Designing a helical minibinder against translation initiation factor IF-3

Translation initiation factor IF-3 from Neorickettsia belongs to a family of bacterial proteins that help the ribosome start translation at the correct place. The site studied here poses a mixed chemical problem. Its strands and a neighboring helix offer non-polar and aromatic side chains, but arginines and lysines crowd the edges. A binder must therefore cover greasy surface while coping with a great deal of positive charge. The binder was a 90-residue helical minibinder whose long first helix and second helix both faced the target. No binding was measured: every structure, contact and outcome described here was computed by a structure prediction model.

Target sequence: MKSKEKGFAGRESRRASDDKRIVWRPGTVDNEVRVIDADDKFVGVMKIAAALQLAKERNLDLVEVSSTVVPPICKILDYGKYKYEIKKDTNLKRKKQKSPTIKEIQLRQCIGAGDLNTKLKKIREFLLDEDRVKVVVRLRGREMINKNLALNLLNKVITEIGSEIAKLEKEVVQNNNNFFIVLAPNAK
Starting binder sequence: SNEREREYNERIAEKILRIIVKLYDKIRVLEYRIDQIEKIIEEIEEEEENEELDEELEEYLEMLEASEEALEILKEELDRAEIIFEELLA

The two are predicted to dock like this:
Amino acid sequence: MKSKEKGFAGRESRRASDDKRIVWRPGTVDNEVRVIDADDKFVGVMKIAAALQLAKERNLDLVEVSSTVVPPICKILDYGKYKYEIKKDTNLKRKKQKSPTIKEIQLRQCIGAGDLNTKLKKIREFLLDEDRVKVVVRLRGREMINKNLALNLLNKVITEIGSEIAKLEKEVVQNNNNFFIVLAPNAK
Amino acid sequence: SNEREREYNERIAEKILRIIVKLYDKIRVLEYRIDQIEKIIEEIEEEEENEELDEELEEYLEMLEASEEALEILKEELDRAEIIFEELLA
């Protein structure tokens, strides 16, 4: 039984709203900072008061980059635009749960090569449309005597489709007269 | 010779500074992505449980783990870059 972590129980919330902008405060404006402009060019080492004035003159913000080096590194940039660009380029959208249809393709044990190629083409089309495909060989009567032919056919389908566009979700399953596999689309 | 060595170290330190800034940018992007993954996981956990949701949850948990590992690598690179930066200016 796999252990799954199902919730945020005990997990601390990440503070996405932390504001890295430096503002004027009594007692800190005489400290020095290394200032980088919006083009990543080094502007100089200066007091925080001067860096704030420089950012204000450019209608930009003074933003903390690193506090672990001395003097700390700050960058002059438009913080609202910076946050917007991060969100725009990196937003994840949860996939709508599209209930994937399972398309069924039936093969006869003695299928001819031309018919098999037609079926393989259809299997590929379904997989490219992100559908799962159940490939079934249904045996009738005396065909059950030599079920190895059905197994060989299904293995040939696996080989012909290849691992690039599909993964084998289930190895061959026998259900009475039916032998089948399930192929799932492979993400790139 | 001490003056020339110091000027050389300061020039290299400026290049390291640009690397530090880029690493912080990458870290912030990755932290935002991790935050988004965590919100999606929370949304899934608030929904009625079923087998398809369990599979979806597993996928996002794997993405979260991979992203957190990448974040740790970036933080280690940043630590090394900051050490080098301070040593060049010592």

In the starting design, Leu17 on the binder's first helix lay against target Ile36, Phe42 and Ile73. Farther along that helix, Tyr24 met Val65 and Ser66, Arg28 lay by Lys20 and Tyr82, and Tyr32 covered Ile86, Lys87 and Thr90. Binder Glu47 and Glu56 formed salt bridges with target Arg94, while Glu82 and Phe85 on the second helix reached the strand side of the site. This design was the first current lead.

The first mutant carried Leu53→Met, on the binder's second helix. Predicted binding was unchanged, and the lead stayed. Leu53 had only grazed target Arg94, and Met53 had no lasting contact. Both side chains are non-polar, so the swap probably changed little that mattered.

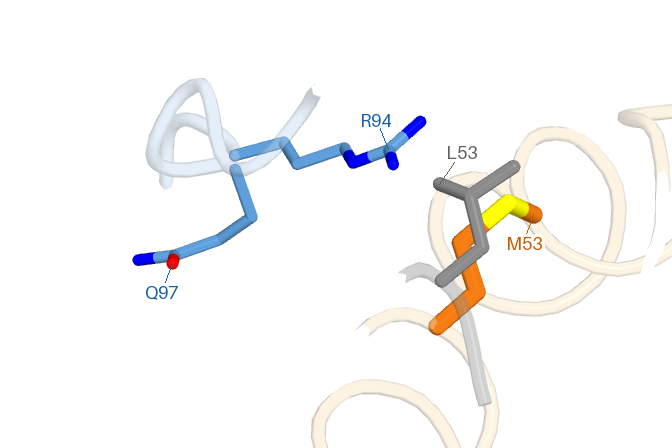
Leu53→Met on the binder, with the old side chain in gray, the new one in orange, and target residues Arg94 and Gln97 in blue. Each close-up shows one of several predicted models, with close polar atoms joined by dashes; the text follows the consensus of the predictions, so the two can differ.

Next came Asp54→Glu, one position along the same helix. The mutant scored level with the current lead, which was kept. Neither acid touched the target steadily. Elsewhere, binder Asp25 gained a salt bridge with target Lys75, while Glu68 lost its own with Arg11. Keeping the same charge at a position without contacts plausibly explains the small effect.

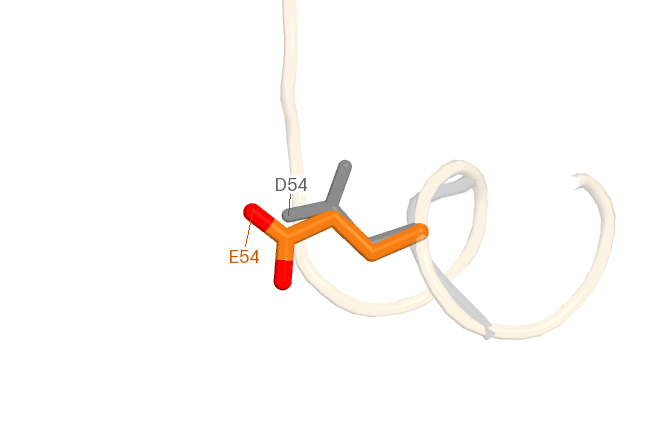
Asp54→Glu on the binder, with the old binder laid onto the new pose; no target residue is close enough to be drawn.

Ile20→Arg changed the first helix, where the binder faces the target's strands. Predicted binding was reduced, and the mutant was set aside. Ile20 had lightly touched target Ile73, but the complex with Arg20 was not predicted confidently enough for its contacts to be read. A likely reason is that a charged side chain suits a non-polar neighbor such as Ile73 poorly.

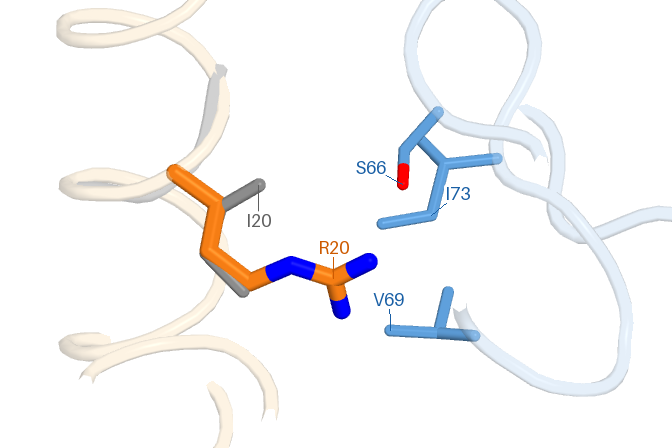
Ile20→Arg on the binder, laid onto the earlier design's pose, with target residues Ser66, Val69 and Ile73.

The double mutant Glu43→Asp/Glu52→Ser altered the end of the first helix and the start of the second. It scored about the same as the current lead, which remained in place. Position 43 kept a slight touch on target Arg94, and Ser52 made a slight one with Lys96, where Glu52 had made none. Neither swap disturbed a strong contact, which fits the flat result, though their separate effects are unknown.

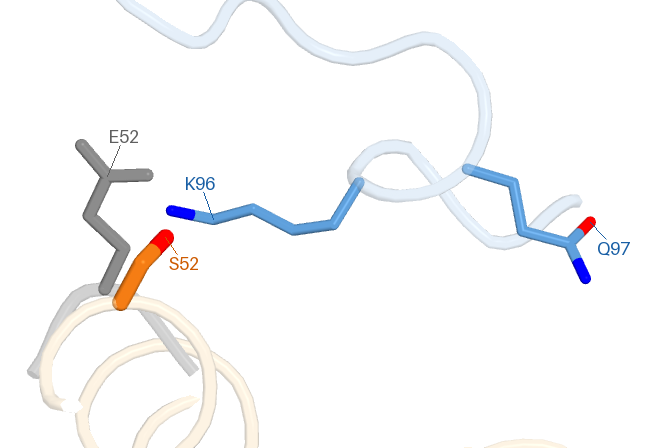
Glu52→Ser, one of the two swaps in this mutant, with target residues Lys96 and Gln97.

In the mutant Ile37→Thr, the swap fell on the first helix, opposite a target loop. Predicted binding was unchanged, so Ile37 was retained. Ile37 had rested firmly against target Leu92, and the smaller, more polar Thr37 met it only lightly. The contacts do not show why this loss cost so little.

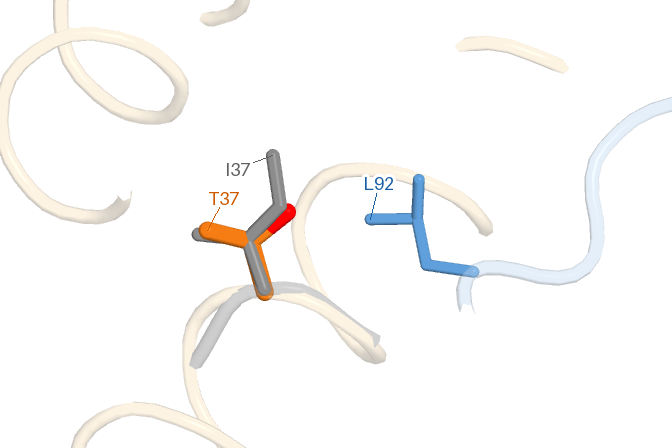
Ile37→Thr on the binder, with the old binder laid onto the new pose and target residue Leu92.

Asp54→Asn returned to the second helix, this time removing a negative charge. The score again matched that of the current lead, and the swap was not carried forward. Neither side chain had a steady partner on the target, so the charge was probably doing little there.

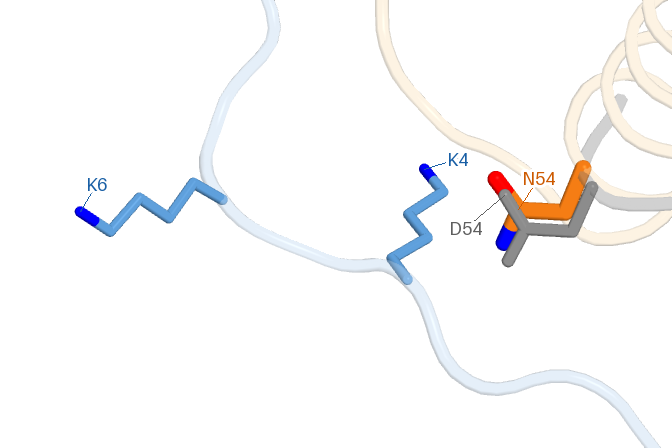
Asp54→Asn on the binder, with target residues Lys4 and Lys6.

Glu49→Leu replaced an acid with a non-polar side chain in the loop joining the binder's helices. Predicted binding held steady, and the lead did not change. Neither Glu49 nor Leu49 touched the target steadily, which likely accounts for the result.

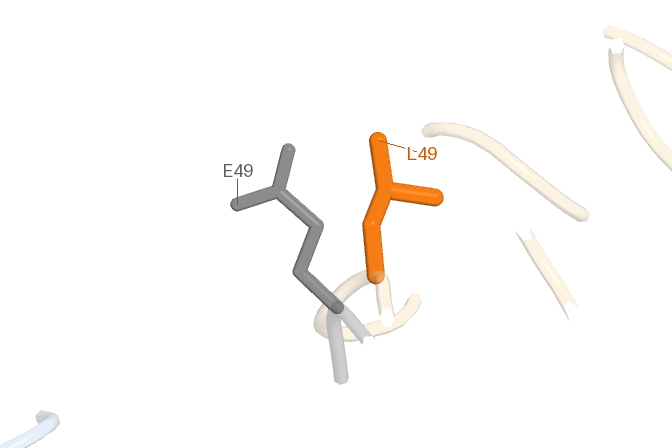
Glu49→Leu on the binder, with the old binder laid onto the new pose; no target residue is close enough to be drawn.

Leu57→Glu made the opposite kind of exchange on the second helix. This mutant, too, was indistinguishable from the current lead and was not adopted. Leu57 had no steady contact, whereas Glu57 formed a salt bridge with target Lys4. The opposite charges match, yet the new pairing brought no predicted gain, and the contacts do not say why.

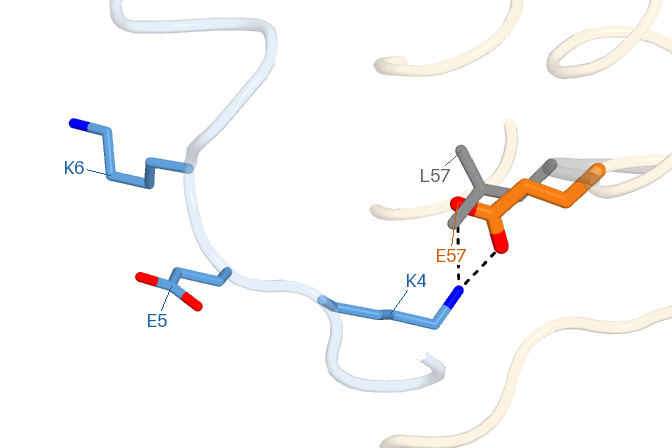
Leu57→Glu on the binder, with target residues Lys4, Glu5 and Lys6.

Val21→Ile/Leu57→Ile combined a swap on the first helix with one on the second. Predicted binding was unchanged, and neither swap was kept. Val21 had brushed several strand residues, and Ile21 settled more firmly against target Ile36; Ile57, like Leu57, found no steady partner. Both swaps kept non-polar character, which may explain the modest effect of the pair.

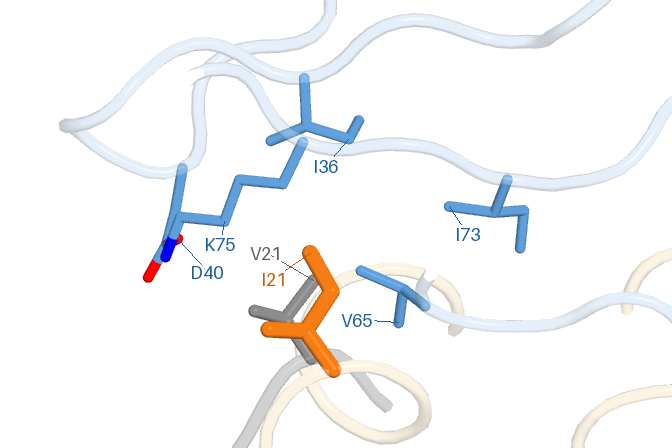
Val21→Ile, one of the two swaps in this mutant, with target residues Ile36, Asp40, Val65, Ile73 and Lys75.

Leu53→Thr put a polar side chain where methionine had been tried before. The mutant ranked alongside the current lead, which stood. The light touch of Leu53 on target Arg94 disappeared, while nearby Glu56 leaned more closely on that arginine. Position 53 probably contributed little to begin with.

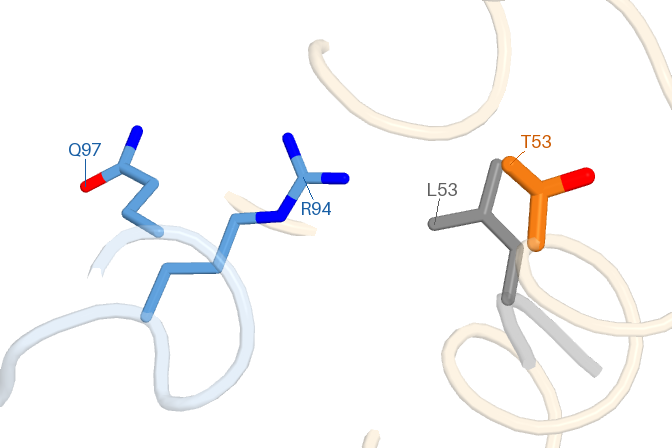
Leu53→Thr on the binder, with target residues Arg94 and Gln97.

Leu17→Ile tested the non-polar patch near the start of the first helix. Its score was about equal to the current lead's, and Leu17 remained. Ile17 kept hold of target Ile36 and Ile73 but lost Phe42. Since the new side chain was equally non-polar, it probably preserved most of the original interaction.

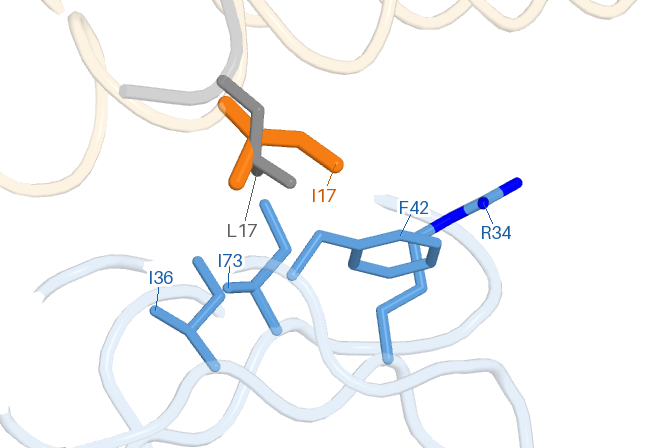
Leu17→Ile on the binder, with target residues Arg34, Ile36, Phe42 and Ile73.

Arg28→Met/Lys75→Gln changed the middle of the first helix and a position on the second. The mutant scored above the current lead, with predicted binding improved, and it became the new lead. Arg28 had lain by target Lys20 and Tyr82 and hydrogen-bonded to the backbone of Glu64; Met28 instead lay against Arg21, Tyr82 and Ile86. Binder residue 75 had no steady contact before or after. Removing a positive charge from beside Lys20 may have helped, but the pose also shifted and the swaps were never separated.

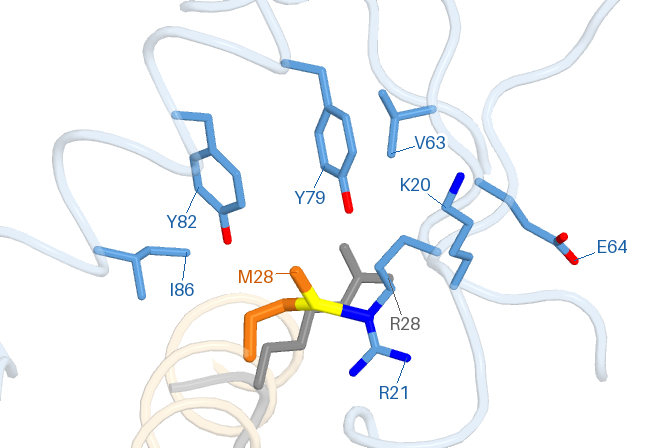
Arg28→Met, one of the two swaps in this mutant, with target residues Lys20, Arg21, Val63, Glu64, Tyr79, Tyr82 and Ile86.

Leu53→Val was then made on this new lead. Predicted binding was unchanged, and Leu53 was kept. The slight touch on target Arg94 vanished once more, and the shifted pose lost the salt bridge between binder Glu59 and target Lys95. Why that loss left the score level is not clear from the contacts.

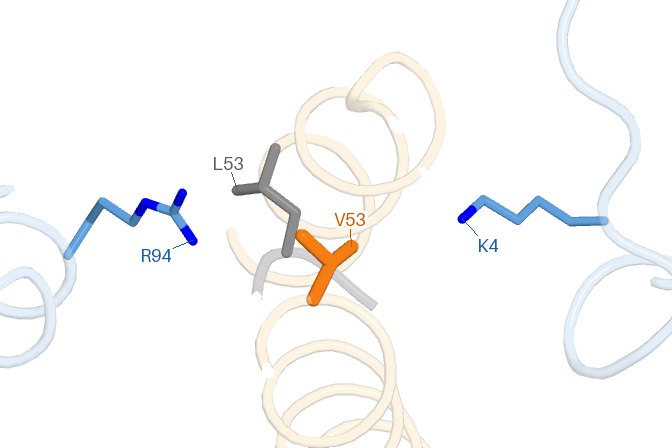
Leu53→Val on the binder, with target residues Lys4 and Arg94.

Gln36→Arg/Glu45→Asp altered two positions on the first helix. The pair scored about the same as the current lead and went no further. Gln36 had hydrogen-bonded to target Asn91 and to the backbone of Leu92; Arg36 kept only its packing against Leu92. Residue 45 had no steady contact in either form. The lost hydrogen bonds had no visible cost, and the contacts offer no firm reason.

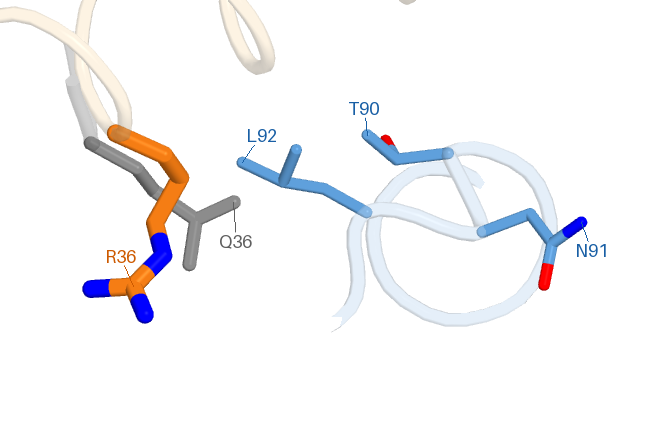
Gln36→Arg, one of the two swaps in this mutant, with target residues Thr90, Asn91 and Leu92.

Leu78→Phe placed an aromatic ring on the second helix, on the side facing the strands. Predicted binding was improved by a wide margin, and the mutant became the current lead. Leu78 had no steady contact, while Phe78 lay against target Ser66. The pose shifted as well, bringing binder Tyr24 against Tyr82. The larger aromatic side chain may reach surface that leucine missed, though the listed contacts seem too modest to explain the whole gain.

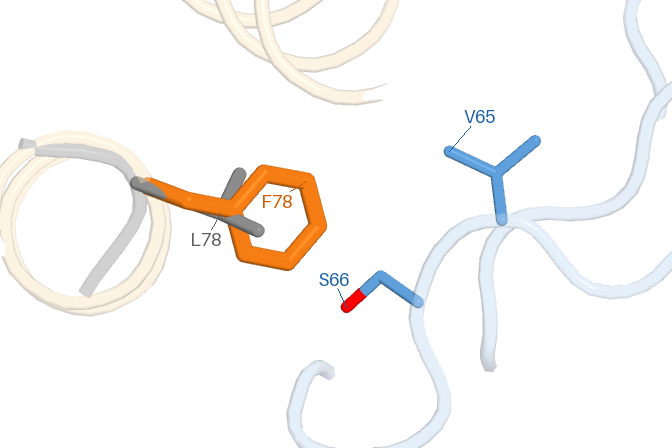
Leu78→Phe on the binder, with the old binder laid onto the new pose and target residues Val65 and Ser66.

Tyr24→Trp exchanged one aromatic side chain for a larger one on the first helix. The mutant scored above the current lead and replaced it. Tyr24 had hydrogen-bonded to target Arg21 and rested against Val65 and Tyr82; Trp24 gave up that hydrogen bond but covered Val63, Val65, Leu77 and Tyr82. Wider non-polar coverage probably outweighed the lost polar contact.

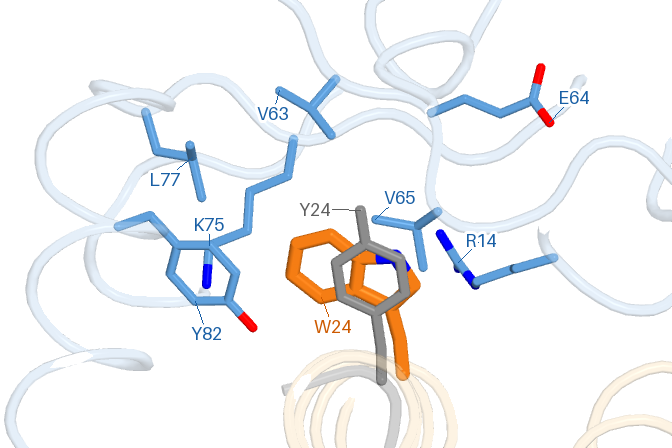
Tyr24→Trp on the binder, with target residues Arg14, Val63, Glu64, Val65, Lys75, Leu77 and Tyr82.

This last mutant was the best design overall, ranking far above the starting design. It carried Arg28→Met, Lys75→Gln, Leu78→Phe and Tyr24→Trp.

Final binder sequence: SNEREREYNERIAEKILRIIVKLWDKIMVLEYRIDQIEKIIEEIEEEEENEELDEELEEYLEMLEASEEALEILQEEFDRAEIIFEELLA

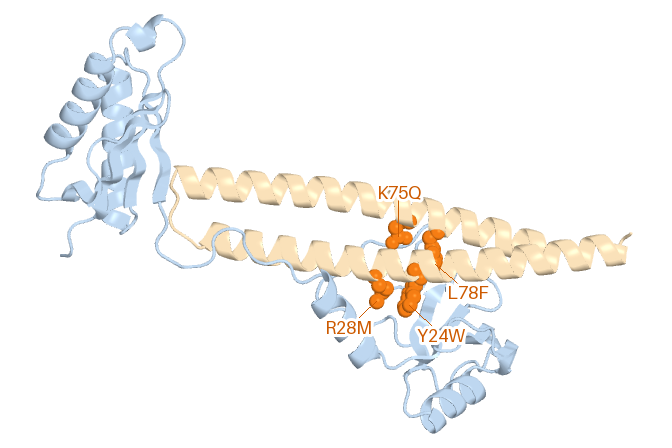
The whole final complex, with the target in pale blue, the binder in pale orange, and the side chains that differ from the start as orange spheres.

For this target, the predictions favor a broad non-polar and aromatic face on the binder's first helix. Position 24 did best with tryptophan over target Val63, Val65, Leu77 and Tyr82. Position 17 accepted either leucine or isoleucine, and position 20 should stay non-polar, since arginine there was predicted to be harmful. Methionine at 28 is a reasonable choice beside Tyr79 and Tyr82, although its benefit was never separated from that of glutamine at 75. On the second helix, phenylalanine at 78, near Arg11 and Ser66, gave the largest predicted gain.

Around this face, acids suit the target's basic rim: in the final model, Glu47 and Glu56 paired with Arg94, and Glu59 with Lys95. Those glutamates were never swapped, so their value is inferred from contacts alone. An added salt bridge is no guarantee either, as Glu57 showed. Positions 53 and 54 tolerated every swap tried and offer little leverage. What to avoid most clearly is a charged side chain pressed against the non-polar strand surface around Ile73.